# Mutating a Minibinder Against an Extensin-like C-terminal Domain-containing Protein

The target is an extensin-like C-terminal domain-containing protein, or one domain of it: MKPWLCAAGVELRDAVTTWYPDRRTTSDGWLGDARHAARKSDHNPDSTGCVRAIDIDSRLDSSEGLSVYLADQIRICAKTDKRISYVIHNGMIASRILNFKWRKYSGFNKHTKHIHVSFTKAGDKDGRAFDIPLLGGKI

The starting binder has 64 residues and three helices: MTRQERLLKMYEAVDEQLDELHRGEDTSKAVQAIYVALEDAQGAIDKELRADPTFSWDEYLANR

This is the structural model for those sequences.
């Protein structure tokens, strides 16, 4: 089965690239690499080949800390957009399970070089724009 | 099985259950409590693994 990125993941990644076209992409990812994965994850395809996660490199421009704002805006968007499951950045996680409240992340990888975004099955074929201010949205 | 291997096996088992909870639709208070307990366990295992100066996440992941 050929892996494919969920439509929500494609849309979010494309939006970041559109608004920050000169950003670093060294730490970008979507499809899991077994050597660097400590666990099975949404970066691994399901039985249909669907991958439900992306990594967005944290260097969006020359300013430091912009990724922290983006991660927080993704979290806020997720409170009303059912396509997002959780967001990890800088040792913190905001998960749908805990109502997207920031909480210390328990995994070994603190995600300082990228923002991890995992999607729900609702995002598989729903690539509508996310309402995220840093990505042209109104919230 | 060495102590380190046992801790890694536990880490990965907890990690898989956290992933399963994220894939599910249940956000009840009971599941929230289970999720928090699993996160706490995972953090404790990670801390114990890193307390051993012979352990490296990078080496483990490279050889996996």
């Amino acid at each position: 089965m050929k892996p494919w990125l969920c439509a929500a993941g494609v849309e979010l990644r494309d939006a970041v690239t559109t608004w920050y076209p000169d950003r670093r992409t060294t730490s970008d990812g979507w499809l899991g690499d077994a050597r660097h994965a400590a666990r099975k994850s949404d970066h691994n395809p399901d039985s249909t080949g669907c991958v439900r996660a992306i990594d967005i490199d944290s260097r969006l421009d020359s300013s430091e800390g912009l990724s922290v704002y983006l991660a927080d805006q993704i979290r806020i968007c997720a409170k009303t957009d059912k396509r997002i499951s959780y967001v990890i950045h800088n040792g913190m996680i905001a998960s749908r399970i805990l109502n997207f409240k920031w909480r210390k992340y328990s995994g070994f990888n603190k995600h300082t070089k990228h923002i991890h975004v995992s999607f729900t099955k609702a995002g598989d074929k729903d690539g509508r724009a996310f309402d995220i201010p840093l990505l042209g949205g109104k919230i | 099985m060495t102590r380190q291997e046992r801790l890694l096996k536990m880490y990965e088992a907890v990690d898989e259950q956290l992933d399963e909870l994220h894939r599910g639709e249940d956000t009840s208070k009971a599941v929230q409590a289970i999720y928090v307990a699993l996160e706490d366990a995972q953090g404790a295992i990670d801390k114990e693994l890193r307390a051993d100066p012979t352990f490296s996440w990078d080496e483990y992941l490279a050889n996996r």

All structures and binding outcomes here are computed rather than measured.

The site consists mostly of loops. The target's hydrophobic Ile97 and Leu98 meet a cluster of binder residues, including His22, Gln32, Tyr35 and Val36. Target Phe108 lies among binder Tyr11, Asp46, Trp57 and Leu61. Two target arginines form salt bridges: Arg39 with binder Asp15 and Asp19, and Arg103 with binder Glu39 and Asp40.

Each trial mutates the working design, the best binder so far, and is compared with it.

## Trial 1: Glu12 to Ile and Val36 to Glu

Changing Glu12 to Ile and Val36 to Glu is predicted to hurt binding. On helix 1, position 12 loses a faint contact with target Ala38. On helix 2, Glu36 still lies against target Leu98 and forms a salt bridge with target Arg103. However, binder Glu39 gives up its own bridge to that arginine and hydrogen-bonds to target Ser106, so the new acid may simply displace an existing partner. Neither mutation is kept.

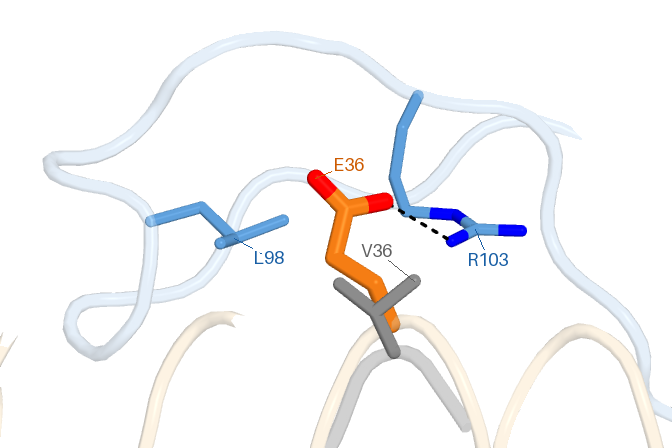
Val36 to Glu beside target Leu98 and Arg103, with the old side chain gray, the new one orange and target residues blue. In every panel, a dashed line is a polar contact in that particular model; the discussion ignores those that don't recur across predictions.

## Trial 2: Asp19 to Ala and Arg23 to Met

Asp19 to Ala and Arg23 to Met are evaluated together, and the prediction is neutral. Position 19 loses its salt bridge with target Arg39, while position 23 has no steady contact to lose. Both new helix 1 side chains rest against target Lys40, perhaps offsetting the loss. The working design stays unchanged.

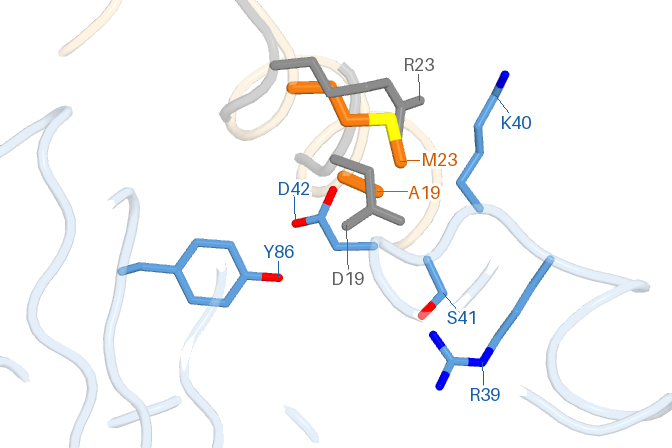
Asp19 to Ala and Arg23 to Met, with target Arg39, Lys40 and Asp42.

## Trial 3: Glu16 to Trp and Gln32 to Leu

Following Glu16 to Trp and Gln32 to Leu, the target is expected to be bound far less well. Previously unengaged, position 16 now reaches target Arg39 and Lys40. On helix 2, Gln32 fits against target Ile97 and Leu98 and hydrogen-bonds to the Ile97 backbone. Leucine's side chain cannot make that bond and only grazes Ile97, a plausible source of the decline. The pair is discarded.

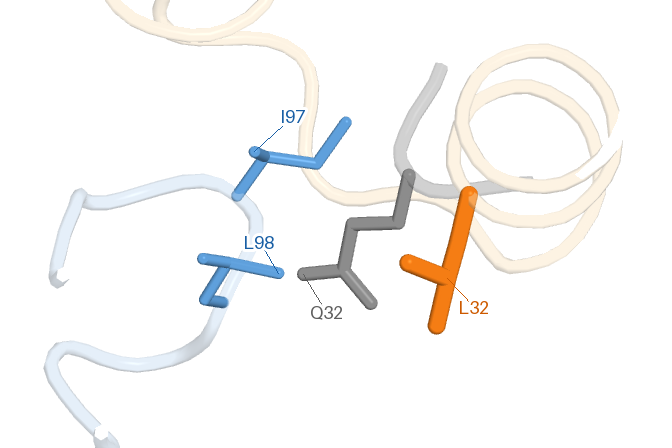
Gln32 to Leu beside target Ile97 and Leu98.

## Trial 4: Gln32 to Asn and Tyr35 to Glu

With Gln32 to Asn and Tyr35 to Glu in place, the binder is predicted to fall far short of the working design, and both are dropped. The variant cannot be placed reliably on the target, so its contacts are unknown. Both original residues cover target Ile97 and Leu98. Asparagine may be too short to reach the backbone there, and glutamate would put a charge against a hydrophobic surface.

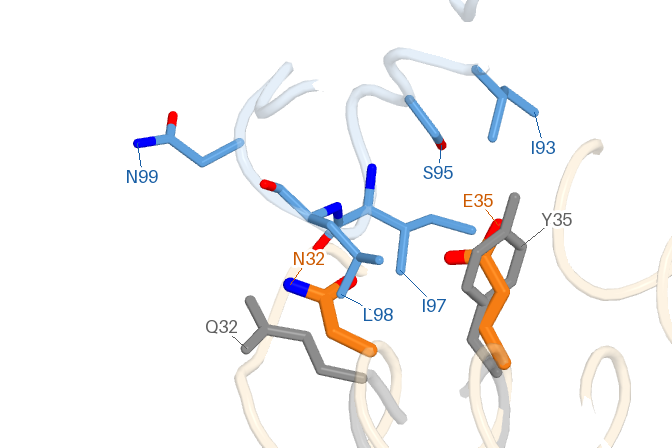
Gln32 to Asn and Tyr35 to Glu, overlaid on the earlier design's pose near target Ile97 and Leu98.

## Trial 5: Asp15 to Tyr and Gln32 to Phe

For Asp15 to Tyr with Gln32 to Phe, the computed outcome is strongly negative. Tyr15 stays against target Arg39 but cannot form a salt bridge. Phe32 touches target Leu98 without bonding to the Ile97 backbone, and binder Val36 loses contact with target Leu98 and Arg103. Hydrophobic bulk seems a poor substitute for glutamine's amide, although position 15 may share the blame. Neither mutation is retained.

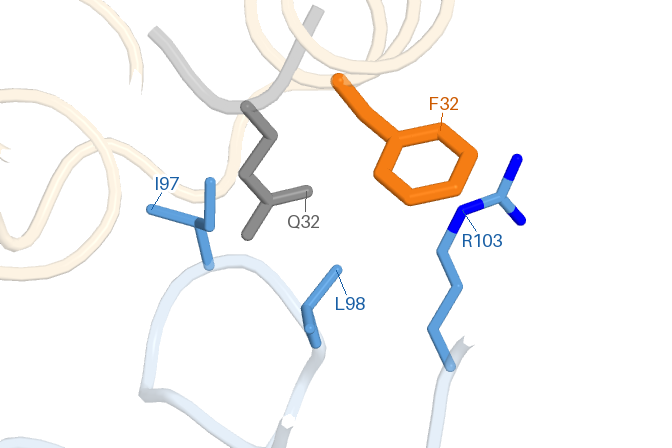
Gln32 to Phe with target Ile97, Leu98 and Arg103.

## Trial 6: Glu39 to Ser and Asp46 to Asn

Changing Glu39 to Ser and Asp46 to Asn is predicted to help. Position 39, on helix 2, trades its salt bridge with target Arg103 for hydrogen bonds to both Arg103 and Ser106, suggesting that a small hydroxyl suits this spot. Asn46 touches target Phe108 more lightly than aspartate does, but removes a charge beside the ring. Either mutation could be responsible, and both enter the working design.

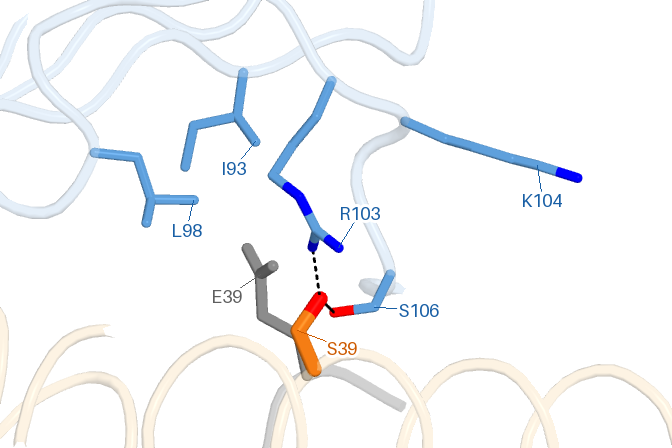
Glu39 to Ser with target Leu98, Arg103 and Ser106.

## Trial 7: Glu16 to His and Arg64 to Lys

When Glu16 to His and Arg64 to Lys are assessed, the predicted effect is neutral. His16 gains contact with target Lys40. At the binder's C-terminus, Arg64 sits near the like charge of target Arg39, whereas lysine just brushes target Ala38 and Arg39. These contacts appear to matter little, and the working design stands.

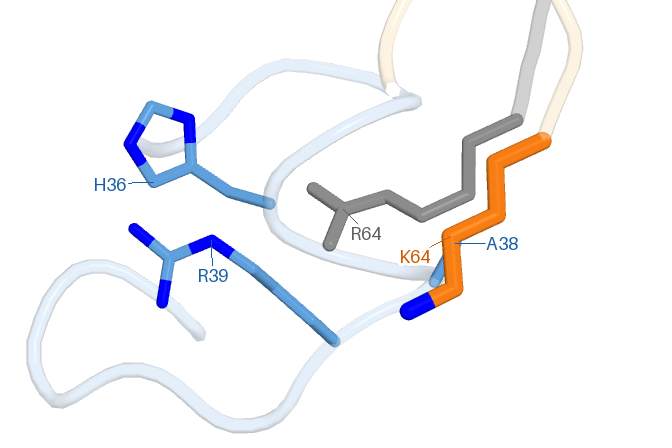
Arg64 to Lys near target His36, Ala38 and Arg39.

## Trial 8: Glu20 to Tyr and Gly43 to Thr

After Glu20 to Tyr and Gly43 to Thr, the target is expected to be bound less well. Position 20 has no steady contact before or after, and position 43 only skims target Ser106 in either form. Elsewhere, binder His22 loses its hydrogen bond to target Ser95 and its contact with Ile97. The local contacts do not explain this shift. Both mutations are set aside.

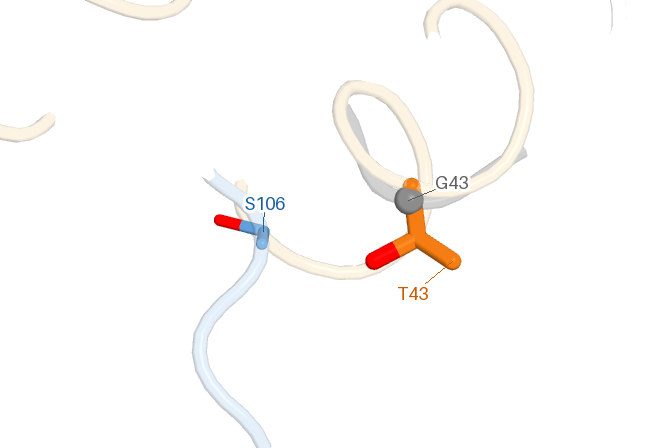
Gly43 to Thr beside target Ser106.

## Trial 9: Ser39 to Met and Asn46 to Asp

With Ser39 to Met and Asn46 to Asp, the modelled binder underperforms the working design. Methionine replaces the hydrogen bonds to target Arg103 and Ser106 with glancing contacts, and binder Asp40 loses its bridge to Arg103. Asp46 restores the charge near target Phe108. Because both positions change again, their effects remain entangled. Ser39 and Asn46 stay.

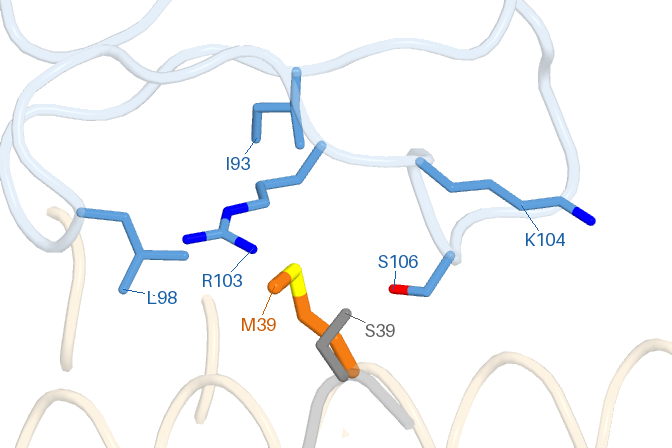
Ser39 to Met among target Ile93, Leu98, Arg103, Lys104 and Ser106.

## Trial 10: Arg23 to Met and Tyr35 to Trp

Computed against the working design, Arg23 to Met with Tyr35 to Trp is strongly negative for binding. Arg23, which in this background forms a salt bridge with target Asp42, gives way to a methionine lying against target Lys40. Trp35 keeps tyrosine's contacts with target Ile97 and Leu98 and adds Ile93 and Arg103. The contacts do not readily explain so large a decline, though the bigger ring may fit poorly. The pair is rejected.

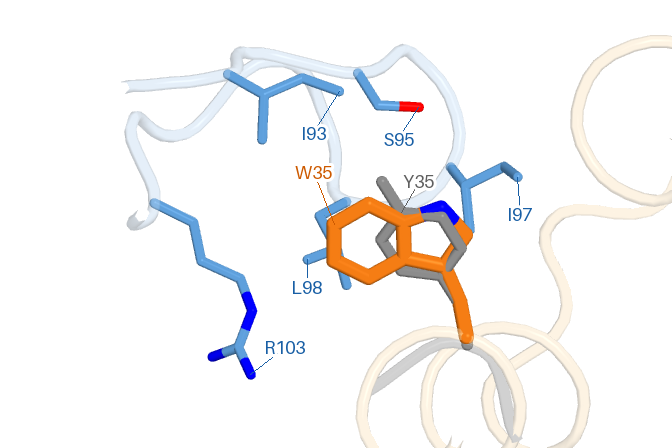
Tyr35 to Trp with target Ile93, Ile97, Leu98 and Arg103.

## Trial 11: His22 to Gln and Gln42 to Tyr

Changing His22 to Gln and Gln42 to Tyr is predicted to hurt greatly. Gln22 preserves contact with target Tyr86 and the bond to Ser95, but leaves Ile97. Tyr42 spreads along target residues 105 to 107 and bonds to Tyr105 instead of Ser106, while binder Asp40 loses its bridge to target Arg103. The losses apparently outweigh the added surface, and neither mutation is kept.

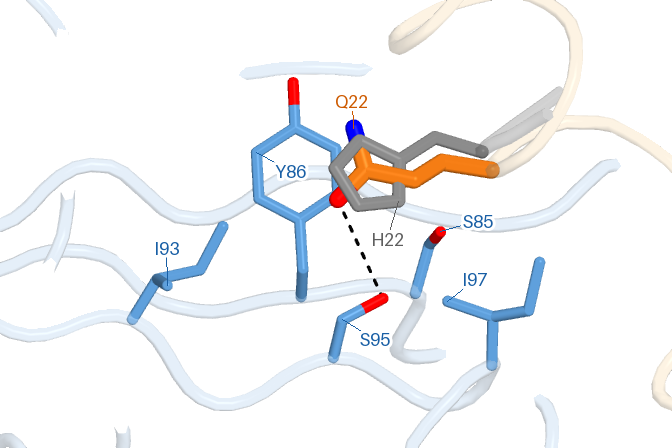
His22 to Gln with target Ser85, Tyr86, Ser95 and Ile97.

## Trial 12: Leu21 to Trp and Arg50 to Trp

Leu21 to Trp and Arg50 to Trp are evaluated, and the prediction is highly unfavorable. Trp21 presses more closely on target Ile97 than leucine does, but its neighbor His22 loses hold of target Ser95 and Ile97, possibly through crowding. Trp50 forfeits arginine's hydrogen bond to the backbone of target Phe108 and scarcely reaches that residue. Both are discarded.

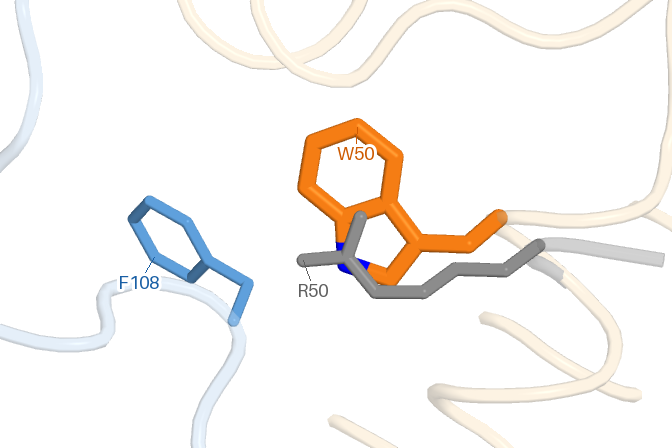
Arg50 to Trp beside target Phe108.

## Trial 13: Asp19 to His and Gln42 to Lys

Following Asp19 to His and Gln42 to Lys, binding is expected to weaken. Position 19 goes from a light touch on target Lys40 to fuller contact with target Lys40, Ser41 and Asp42. Binder Lys42 remains against target Ser106 but lacks glutamine's hydrogen bond, and binder Arg23 approaches the like charge of target Arg52. Either effect could be costly. The working design is unchanged.

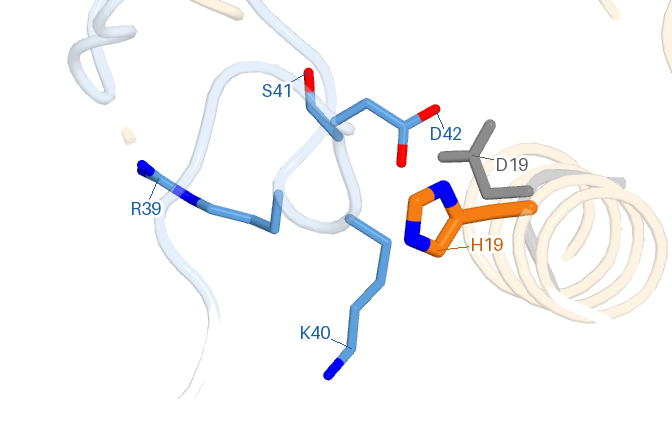
Asp19 to His near target Lys40, Ser41 and Asp42.

## Trial 14: Asp15 to Phe and Arg50 to Phe

With Asp15 to Phe and Arg50 to Phe in place, the binder is predicted to trail the working design. Asp15 has no steady contact in this background, and Phe15 only grazes target Tyr105. Phe50 lies against target Phe108 but cannot bond to its backbone. As in trial 12, a hydrogen-bonding arginine seems preferable to a ring here. Neither is carried forward.

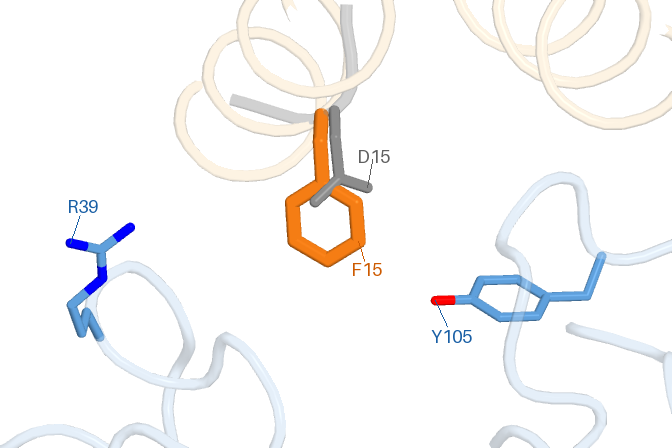
Asp15 to Phe with target Arg39 and Tyr105.

## Trial 15: Gly24 to Ala and Gln42 to Arg

For Gly24 to Ala with Gln42 to Arg, the computed outcome is positive. Arg42 keeps the hydrogen bond to target Ser106 while its long side chain extends contact to Tyr105 and Gly107. At the end of helix 1, Ala24 loses glycine's backbone bond to target Arg96, but binder Arg23 and Glu25 gain hydrogen bonds to target Lys121, and Glu25 meets target Thr120. The gain could arise in either region. Both mutations join the working design.

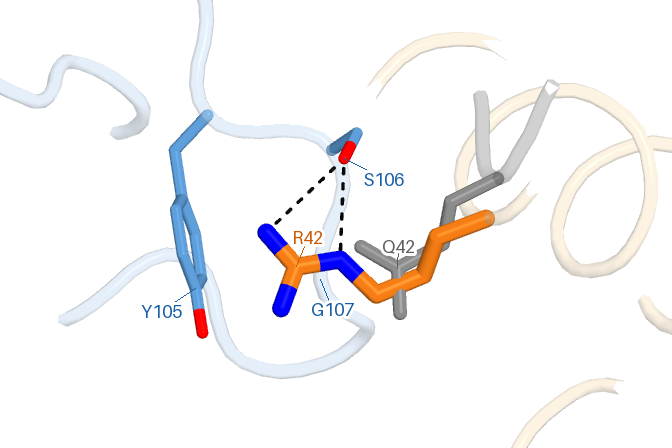
Gln42 to Arg along target Tyr105, Ser106 and Gly107.

## Trial 16: Asp40 to Tyr and Leu61 to Tyr

Changing Asp40 to Tyr and Leu61 to Tyr is predicted to hurt. Tyr40 gives up the salt bridge with target Arg103 and finds no replacement, while Tyr61, on helix 3, meets target Phe108 as leucine does. Binder His22 also disengages from target Ser95 and Ile97. The lost charge pair is one plausible cause, and both mutations are dropped.

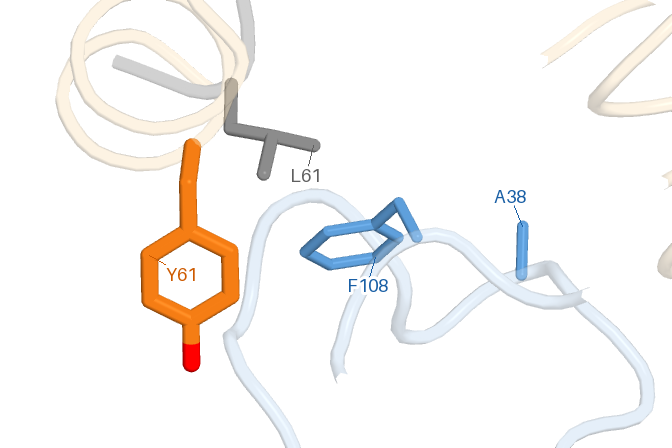
Leu61 to Tyr near target Ala38 and Phe108.

## Trial 17: Asp19 to Glu and Arg42 to Lys

Asp19 to Glu and Arg42 to Lys are assessed, and the prediction is unfavorable. Where Asp19 just brushes target Ser41, the longer Glu19 bonds to target Tyr86 but nears the negative charge of target Asp42. Binder Lys42 loses contact with target Tyr105 and Gly107 and again makes no bond to Ser106, suggesting that positive charge alone is insufficient. The hydrogen bonds to target Lys121 also disappear. Neither mutation is kept.

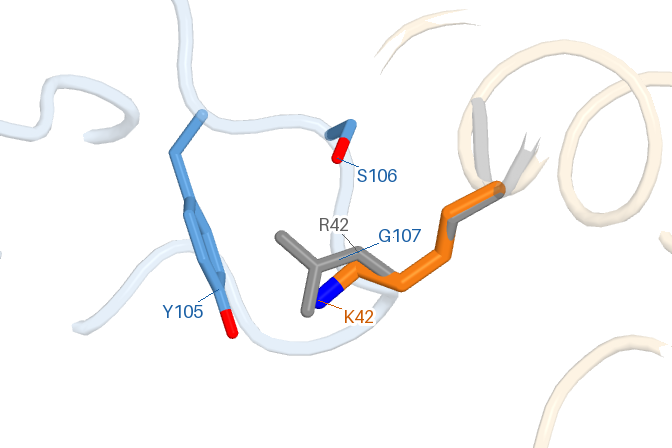
Arg42 to Lys with target Tyr105, Ser106 and Gly107.

## What the target wants from a binder

The best design comes from trial 15 and carries Gly24 to Ala, Glu39 to Ser, Gln42 to Arg and Asp46 to Asn. Its interface is modelled with confidence, and it is predicted to bind far better than the starting binder.

Its sequence is: MTRQERLLKMYEAVDEQLDELHRAEDTSKAVQAIYVALSDARGAINKELRADPTFSWDEYLANR

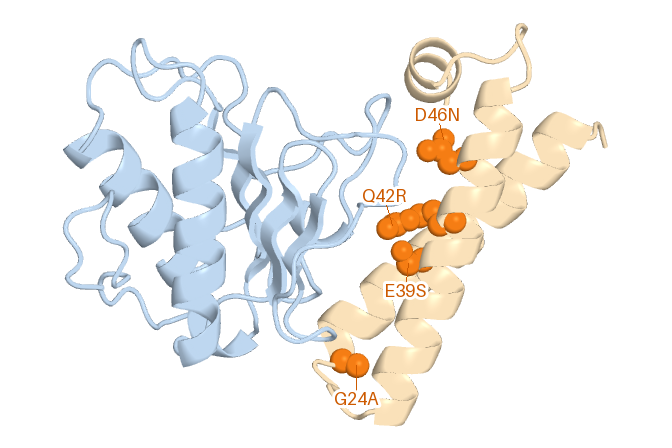
The final complex, with the target pale blue, the binder pale orange and side chains that differ from the start as orange spheres.

Because mutations come in pairs, preferences at single positions are inferences. The predictions favor covering two hydrophobic patches while hydrogen-bonding to their backbones. At target Ile97 and Leu98, this means binder His22, Tyr35 and Val36, with the amide of Gln32 supplying the bond. At target Phe108, it means binder Tyr11, Trp57, Leu61 and a neutral Asn46, with Tyr11 and Arg50 bonding to the backbone.

Between the patches, target Arg103 and Ser106 appear to suit polar binder residues: a small hydroxyl at 39, an acid at 40 and a hydrogen-bonding arginine at 42. Binder Arg23 and Glu25 extend the interface to target Lys121.

The predictions discourage replacing Gln32, disturbing His22, placing lysine or tyrosine at 42, and putting tryptophan at 35 or aromatic rings at 50. Extra contact around target Lys40 brings no predicted gain in any pairing tried, and larger side chains generally fare poorly when they cost an existing hydrogen bond or salt bridge.